The target was the ribosomal processing cysteine protease Prp from Aminomonas paucivorans, with the sequence: MTSVRLFLEAGELVGLEAQGHAGFAPRGRDIVCAAVSVLVQTLELGMEDVIREPSLRIQCDPRKALRRVIWKRSDDPRVTALGETIRLALKAVAEAHPKQVCIVEVERDEANS

The starting binder was an antibody Fv with the sequence: VH: EVQLQQSGPELVKPGASVKMSCKASGYFIDERHTHWVKQKPGQGLEWIGYIHAFFGLLKYNEKFKGKATLTSDKSSSTAYMELSSLTSEDSAVYYCARARLFDYWGQGTLVTVSA VL: DIVMTQSPATLSVTPGDRVSLSCRASQSIGIDLHWYRQKSHESPRLLIKYISYLESGIPSRFSGSGSGSDFTLSINSVEPEDVGVYYCQNRGRDTATFGSGTKLEIK

This is the structural model for those sequences.
Amino acid sequence: MTSVRLFLEAGELVGLEAQGHAGFAPRGRDIVCAAVSVLVQTLELGMEDVIREPSLRIQCDPRKALRRVIWKRSDDPRVTALGETIRLALKAVAEAHPKQVCIVEVERDEANS
Amino acid sequence: EVQLQQSGPELVKPGASVKMSCKASGYFIDERHTHWVKQKPGQGLEWIGYIHAFFGLLKYNEKFKGKATLTSDKSSSTAYMELSSLTSEDSAVYYCARARLFDYWGQGTLVTVSA
Amino acid sequence: DIVMTQSPATLSVTPGDRVSLSCRASQSIGIDLHWYRQKSHESPRLLIKYISYLESGIPSRFSGSGSGSDFTLSINSVEPEDVGVYYCQNRGRDTATFGSGTKLEIK
């Protein structure tokens, strides 16, 4: 079971937290885990290397199988487009595989902690 | 805690090759950029290149193409750099560093090329 | 190729002084300017990213400013532990270039 918490502010994605090995590089032949892992890694690549968002923080704990990617809410349309794309894709994977992926959306002002 | 542990000092002959390692703790090496940096004694920092194995990204400073080869091993969470055709100009401390913006550094590997 | 030029090469100061270290890029580099410090016999350490964003754990006496091709690292009250060599870096899309370095030392 992989758990993903999507952090929203005014409906806009400002981060996520993945718990379970799917938030890291794919391991073995679990196609669902690989799909989640690629989506999370793609979000990081887009935010860090393409957009170069200065508020981005990536926190990893492999022992707890925890990965958190957060940023401050931004008016940059590149951030909005990337965030919405990854959010929709993750939700689609979870809807198709509810026994393997659980997604919870968290709407609040404190996504950065 | 994120840590990068580099392999120990190397004393090598001109013309030989050397392969050094950078082992990651607190994350998996193939999920972030690993950069390599050269520093000759008493001199500044010179970027060699990076590898991001998850996405298959690999880039070298043109100065080091043909000199340095960057690889990684996912199972051991270790990045490697091999320097070939060594000369005295290759005598330096070599650092590995993590992520786009070099947020964590290894302790350095001293390479001494001696005739 | 972008050349990063730092001045002065060496700066000797007294504890408590306010100092400024200059970094100039050979062309405009936008926000892709970062600062590192290397203490004697240690690995470099990231201090400031994207011109002015302090890395976690860096004292507030450090600050960064500038735009385009001209950048400054400032220390508002130098402490003895601040000695070392300061490098600016342009981290472009695919590449990275370090500046020549400024050695900060105590008189």

The site comprised a helical face running from Ser37 to Asp49, the following loop containing Arg52 and Pro54, and nearby strand residues including Ile58 and Arg67. The heavy chain (VH) lay mainly along the helix and the light chain (VL) over the loop. Below, antibody residues carry the label VH or VL, and unlabelled residues belong to the target. Numbering is sequential along each chain and follows no antibody scheme.

All structures and binding outcomes reported here were predicted computationally, and none was measured. Each step made one or more substitutions in the incumbent, the best design up to that point, and was compared with it.

Step 1 introduced VL Y50K in CDR-L2 and was predicted to diminish binding severely. The tyrosine had rested against Arg52 and Pro54, whereas the variant could not be placed reliably on the target. An aromatic ring offers a flat surface to both proline and arginine. Lysine removed that surface and may also have been repelled by Arg52. The starting design remained the incumbent.

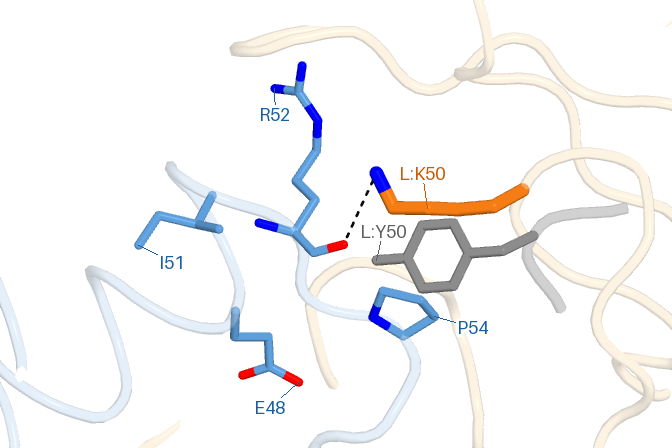
VL Y50K beside target Glu48, Ile51, Arg52 and Pro54, with the old side chain in gray, the new one in orange and target residues in blue. Only one of the repeated predictions is pictured each time, with dashes for its possible hydrogen bonds; some don't hold up in repeat predictions, and the text doesn't count them.

In step 2, VL Y53H, also in CDR-L2, left predicted binding essentially unchanged. Histidine lay against Pro54 as tyrosine had, suggesting that a smaller ring could serve this contact about equally well. The substitution was not retained.

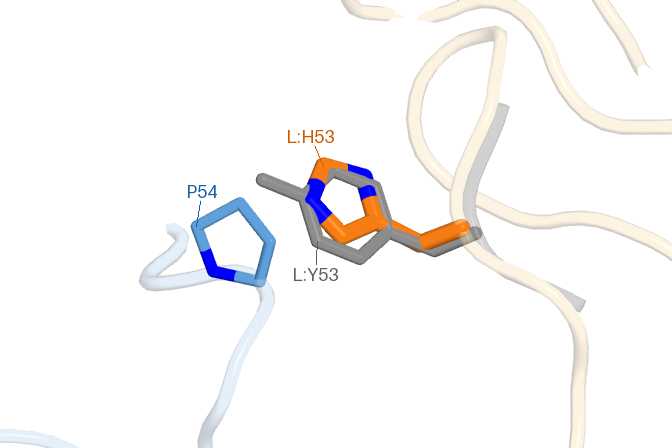
VL Y53H beside target Pro54.

Step 3 paired VH L57F with VL Y53W and scored above the incumbent. In CDR-H2, VH Leu57 had only grazed Leu45, whereas phenylalanine made firm hydrophobic contact with it. VL Trp53 kept the contact with Pro54 and extended it to Ser55. Each larger side chain covered more of the target, a plausible source of the gain, although their contributions were not separated. Both were carried forward.

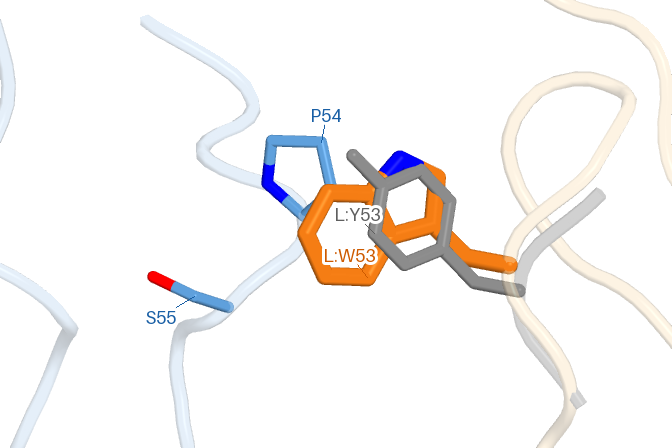
VL Y53W beside target Pro54 and Ser55.

Step 4, VH H52K in CDR-H2, was expected to enhance affinity. The histidine had made no persistent contact with the target, but the longer, positively charged lysine formed a salt bridge with Asp49. This charge pairing apparently outweighed the loss of a contact between VH Phe28 and Pro62. The variant became the incumbent.

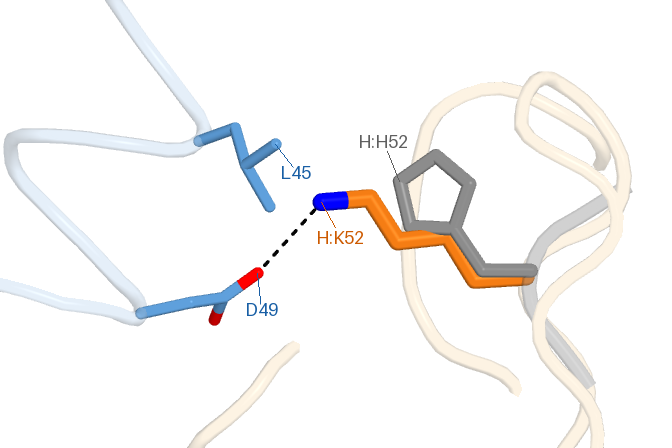
VH H52K beside target Leu45 and Asp49.

Step 5 combined VH R32K with VL K49N, and predicted binding fell sharply. VH Arg32 in CDR-H1 had formed a salt bridge with Glu48 and leaned on Ile58. Lysine kept the charge but only skimmed Glu44, Glu48 and Ile58, suggesting that the reach and flat guanidinium group of arginine mattered. The framework residue VL Lys49 had lightly touched Pro54 and Leu56, and asparagine retained only a slight contact with Pro54. The VH change was the likelier cause, but it was not tested alone, and both were discarded.

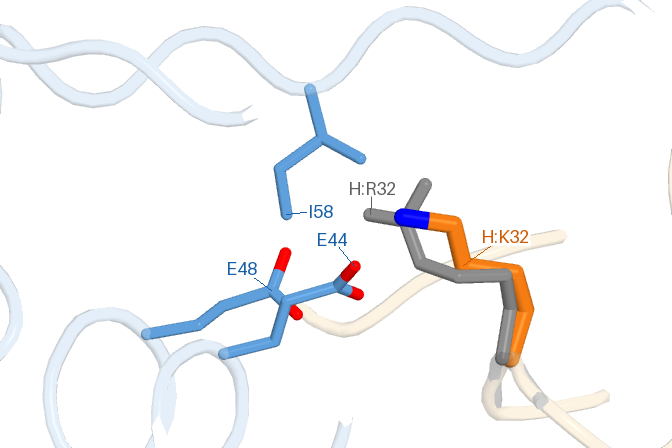
VH R32K beside target Glu44, Glu48 and Ile58.

In step 6, VH D30V, F54N and F55Q together scored far below the incumbent. VH position 30 had no lasting contact as either residue. In CDR-H2, VH Phe54 had covered Val38 and Gln41, and VH Phe55 had covered Gln41 and Leu45, but neither polar replacement held on to the helix. The binder shifted, and VH Glu31 lost its hydrogen bond and packing with Gln41. The small amides probably could not replace the nonpolar surface of the rings, and the variant was dropped.

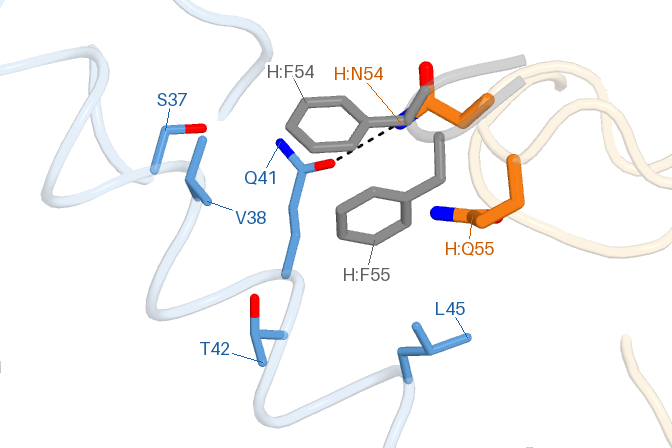
VH F55Q and F54N beside target Ser37, Val38, Gln41, Thr42 and Leu45.

Step 7 made VH D30N and F55I, which were expected to reduce affinity greatly. VH position 30 again stayed out of steady contact. VH Ile55 lost Gln41 and only brushed Leu45, while VH Phe54 lost Val38 and VH Phe57 lost Leu45. Hydrophobicity alone thus seemed insufficient at VH position 55, where the ring may also have supported its neighbours, although an effect of VH D30N could not be excluded. The incumbent stood.

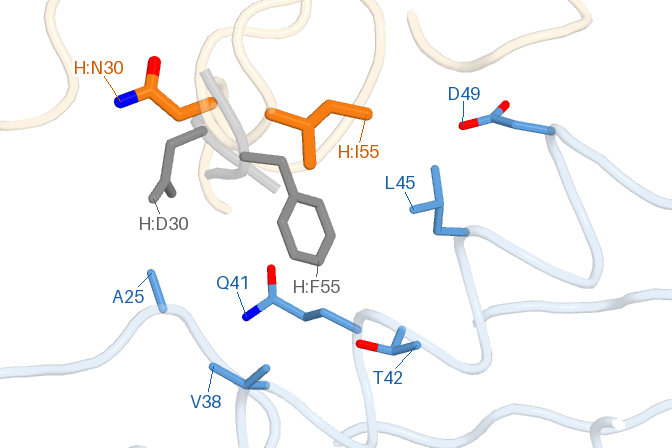
VH F55I and D30N with target Ala25, Val38, Gln41, Thr42, Leu45 and Asp49.

Step 8 brought together VH E31L, VH F55S and VL D32K, with a steep drop in predicted binding. No dependable arrangement of the complex emerged. In the incumbent, VH Glu31 in CDR-H1 had hydrogen-bonded to Gln41 and the Ala25 backbone and formed a salt bridge with Arg67, none of which a leucine side chain could do. Serine removed the ring over Gln41 and Leu45, and VL D32K in CDR-L1 replaced the salt-bridge partner of Arg52 with a like charge. Any of these could have contributed, and none was kept.

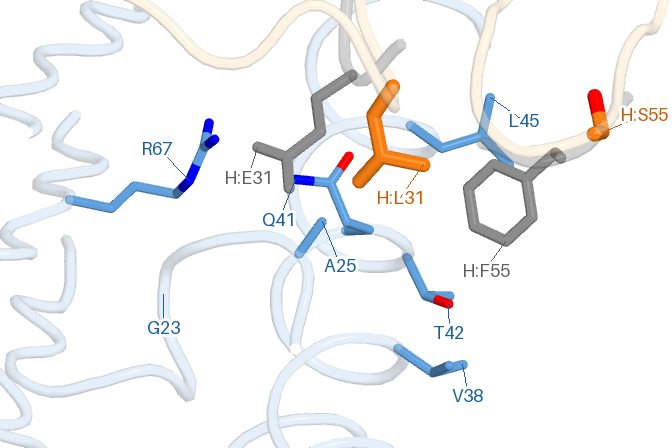
VH E31L and F55S, superimposed on the incumbent's pose, with target Ala25, Val38, Gln41, Leu45 and Arg67.

In step 9, the single substitution VH F54P scored well below the incumbent, by a large margin. Proline lost the contact with Val38 and made only glancing contact with Gln41. VH Glu31 also lost its hold on Gln41, and added contacts of VH Phe28 with Pro62 and VH Glu31 with Arg67 did not compensate. The result pointed to a need for the large ring, though proline may also have distorted CDR-H2. VH Phe54 was retained.

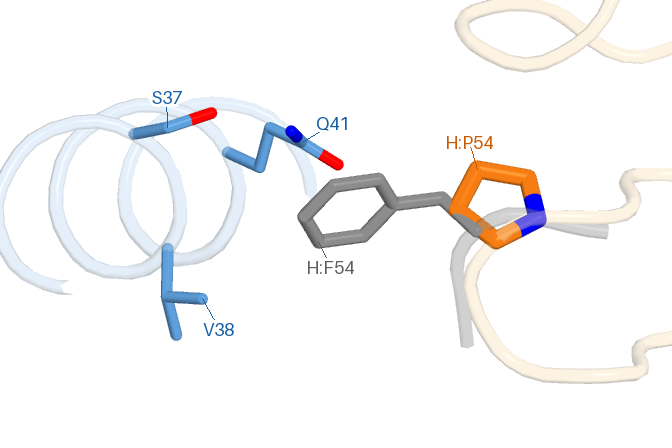
VH F54P beside target Ser37, Val38 and Gln41.

Step 10, comprising VH G26W, VH Y27L and VL Y50N, was predicted to diminish binding substantially. The CDR-H1 positions lost their faint contacts with Cys60 and Pro62. VL Asn50 lost the tyrosine's contact with Arg52 and scarcely reached Pro54. As in step 1, removal of this ring was a plausible cause, although replacing the flexible VH Gly26 with tryptophan could also have disturbed CDR-H1. The variant was set aside.

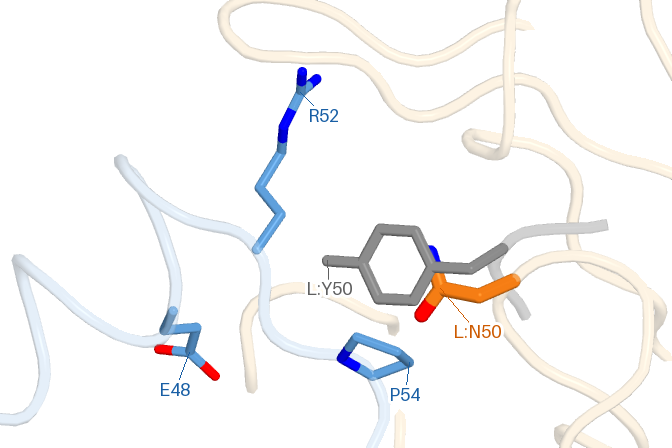
VL Y50N beside target Glu48, Arg52 and Pro54.

Step 11 tested VL Y50E alone and was expected to reduce affinity. Although opposite in charge to Arg52, the glutamate formed no salt bridge and only grazed Arg52 and Pro54. VH Arg100 also lost its salt bridge with Asp49. New contacts elsewhere, including a hydrogen bond from VL Arg93 to the Val50 backbone, did not make up the difference. Positive, neutral and negative replacements had now all accompanied losses, suggesting that the tyrosine's ring mattered more than charge, and it stayed in place.

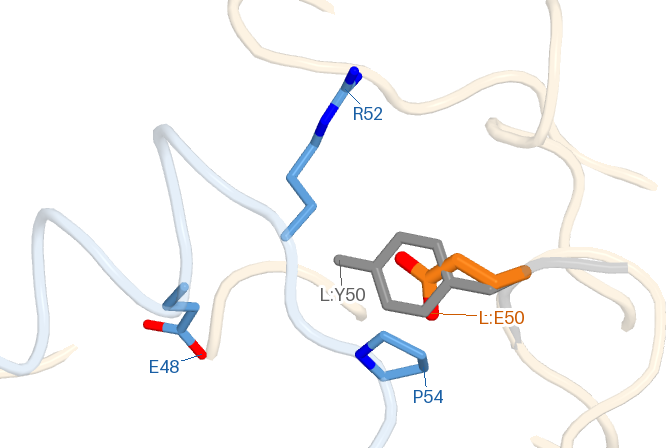
VL Y50E beside target Glu48, Arg52 and Pro54.

With VH F55H in step 12, the design scored below the incumbent. Histidine kept the contact with Leu45 but not with Gln41, and VH Phe54 again lost Val38. The smaller, more polar ring appeared to fill the role of phenylalanine only in part, and it was not adopted.

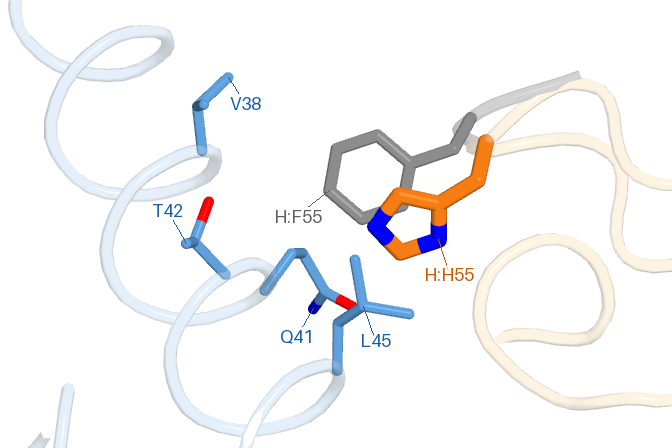
VH F55H beside target Val38, Gln41, Thr42 and Leu45.

Step 13 combined VH E31R, R32L and F55H and was predicted to diminish binding drastically. The variant had no reliable position on the target. VH E31R put a positive charge where glutamate had paired with Arg67, and VH R32L removed the charge that had paired with Glu48. Because VH F55H alone had been less damaging, the CDR-H1 substitutions probably added to the loss. The incumbent was unchanged.

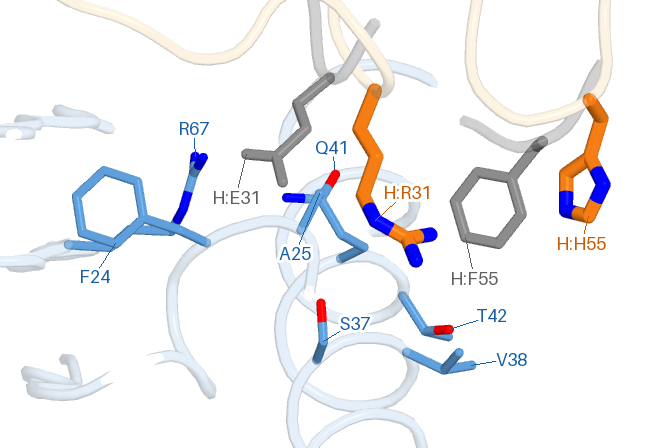
VH E31R and F55H, superimposed on the incumbent's pose, with target Phe24, Ala25, Val38, Gln41 and Arg67.

Step 14 introduced VH R100F, VL I31K and VL R93P, which together were predicted to boost binding. In CDR-H3, VH Arg100 had formed a salt bridge with Asp49 but sat close to the like charge of Arg52. Phenylalanine gave up that bridge and removed the likely repulsion while still lying against Glu48, Asp49 and Arg52. Asp49 kept VH Lys52 as a partner and gained a hydrogen bond from VH His33.

In CDR-L1, VL Ile31 had only brushed Arg52, whereas lysine lay along it and hydrogen-bonded to the backbone of Ile51 and Arg52, despite approaching the positive Arg78. In CDR-L3, VL Pro93 contacted Arg52 where the arginine had made no steady contact. VL Asp32 also closed in on Arg52, and VH Phe54 reached Ser37. A snugger, less repulsive setting for Arg52 probably explained the gain, but no substitution could be credited individually. All three were carried forward.

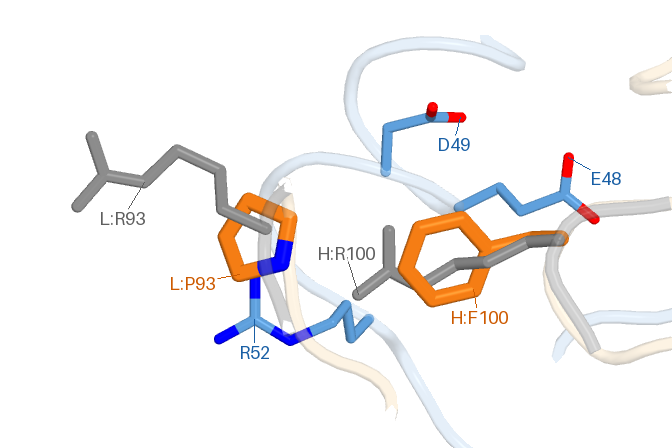
VH R100F and VL R93P beside target Glu48, Asp49 and Arg52.

In step 15, VL D32W with VL G92S was expected to reduce affinity. Tryptophan still lay against Arg52 but could not form the aspartate's salt bridge, and VL Lys31 lost its backbone hydrogen bonds and its packing with Arg52. VL position 92 remained marginally in touch with Arg52, and a new hydrogen bond from the VL Arg91 backbone to Arg52 did not offset the losses. An acidic partner seemed to suit this side of Arg52 better than a bulky ring, and the pair was discarded.

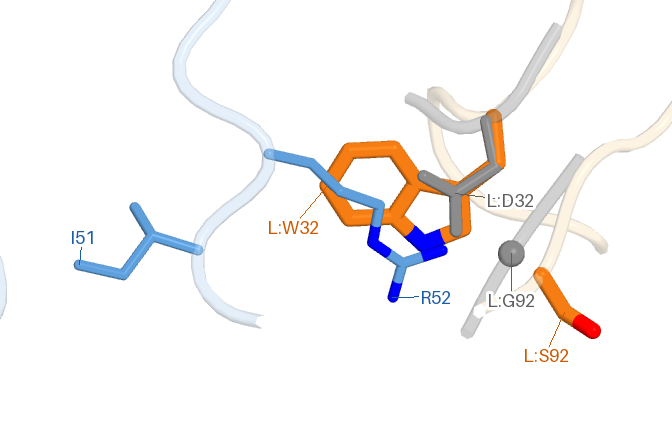
VL D32W and G92S with target Ile51 and Arg52.

Step 16 made VH D30E, H33R and A99G and scored below the incumbent. VH Glu30 gained a salt bridge with Arg27, and VH Arg33 replaced the histidine's hydrogen bond to Asp49 with a salt bridge. However, VH Lys52 lost its own bridge to Asp49, suggesting competition between the positive side chains. VH position 99 had no stable contact before or after, though glycine may have loosened CDR-H3. The contacts did not fully explain the decline, and the variant was not kept.

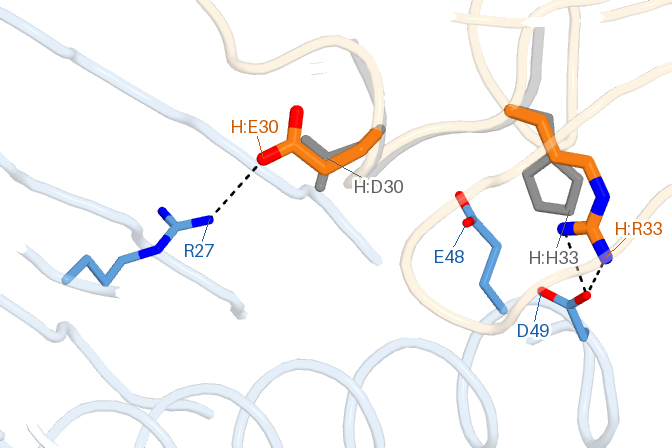
VH H33R and D30E with target Arg27, Glu48 and Asp49.

The best design overall was that of step 14, carrying VH H52K, L57F and R100F and VL I31K, Y53W and R93P. It scored far above the starting design, and its interface was predicted with confidence. Its sequence was: VH: EVQLQQSGPELVKPGASVKMSCKASGYFIDERHTHWVKQKPGQGLEWIGYIKAFFGFLKYNEKFKGKATLTSDKSSSTAYMELSSLTSEDSAVYYCARAFLFDYWGQGTLVTVSA VL: DIVMTQSPATLSVTPGDRVSLSCRASQSIGKDLHWYRQKSHESPRLLIKYISWLESGIPSRFSGSGSGSDFTLSINSVEPEDVGVYYCQNRGPDTATFGSGTKLEIK

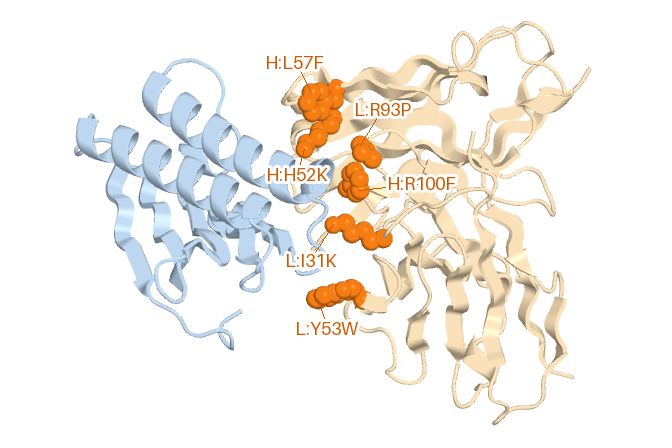
The final complex, with the target in pale blue, the binder in pale orange and side chains that differ from the start as orange spheres.

Taken together, the predictions favored aromatic cover of the helix from Ser37 to Leu45, with phenylalanines at VH positions 54, 55 and 57. Around that patch they favored matched polar partners: VH Glu31 for Gln41 and Arg67, VH Arg32 for Glu48, and VH Lys52 with VH His33 for Asp49. On the loop, they favored surrounding Arg52 with the rings of VH Phe100, VL Tyr50 and VL Pro93, the negative charge of VL Asp32, and VL Lys31 reaching the target backbone. Pro54 was best served by VL Tyr50 and a ring at VL position 53, where tryptophan also reached Ser55.

The predictions disfavored smaller or more polar replacements for VH Phe54, VH Phe55 and VL Tyr50. With less certainty, since these changes came in combinations, they also argued against removing or reversing the charges at VH 31, VH 32 and VL 32, exchanging VH Arg32 for lysine, and crowding Asp49 with an arginine at VH 33.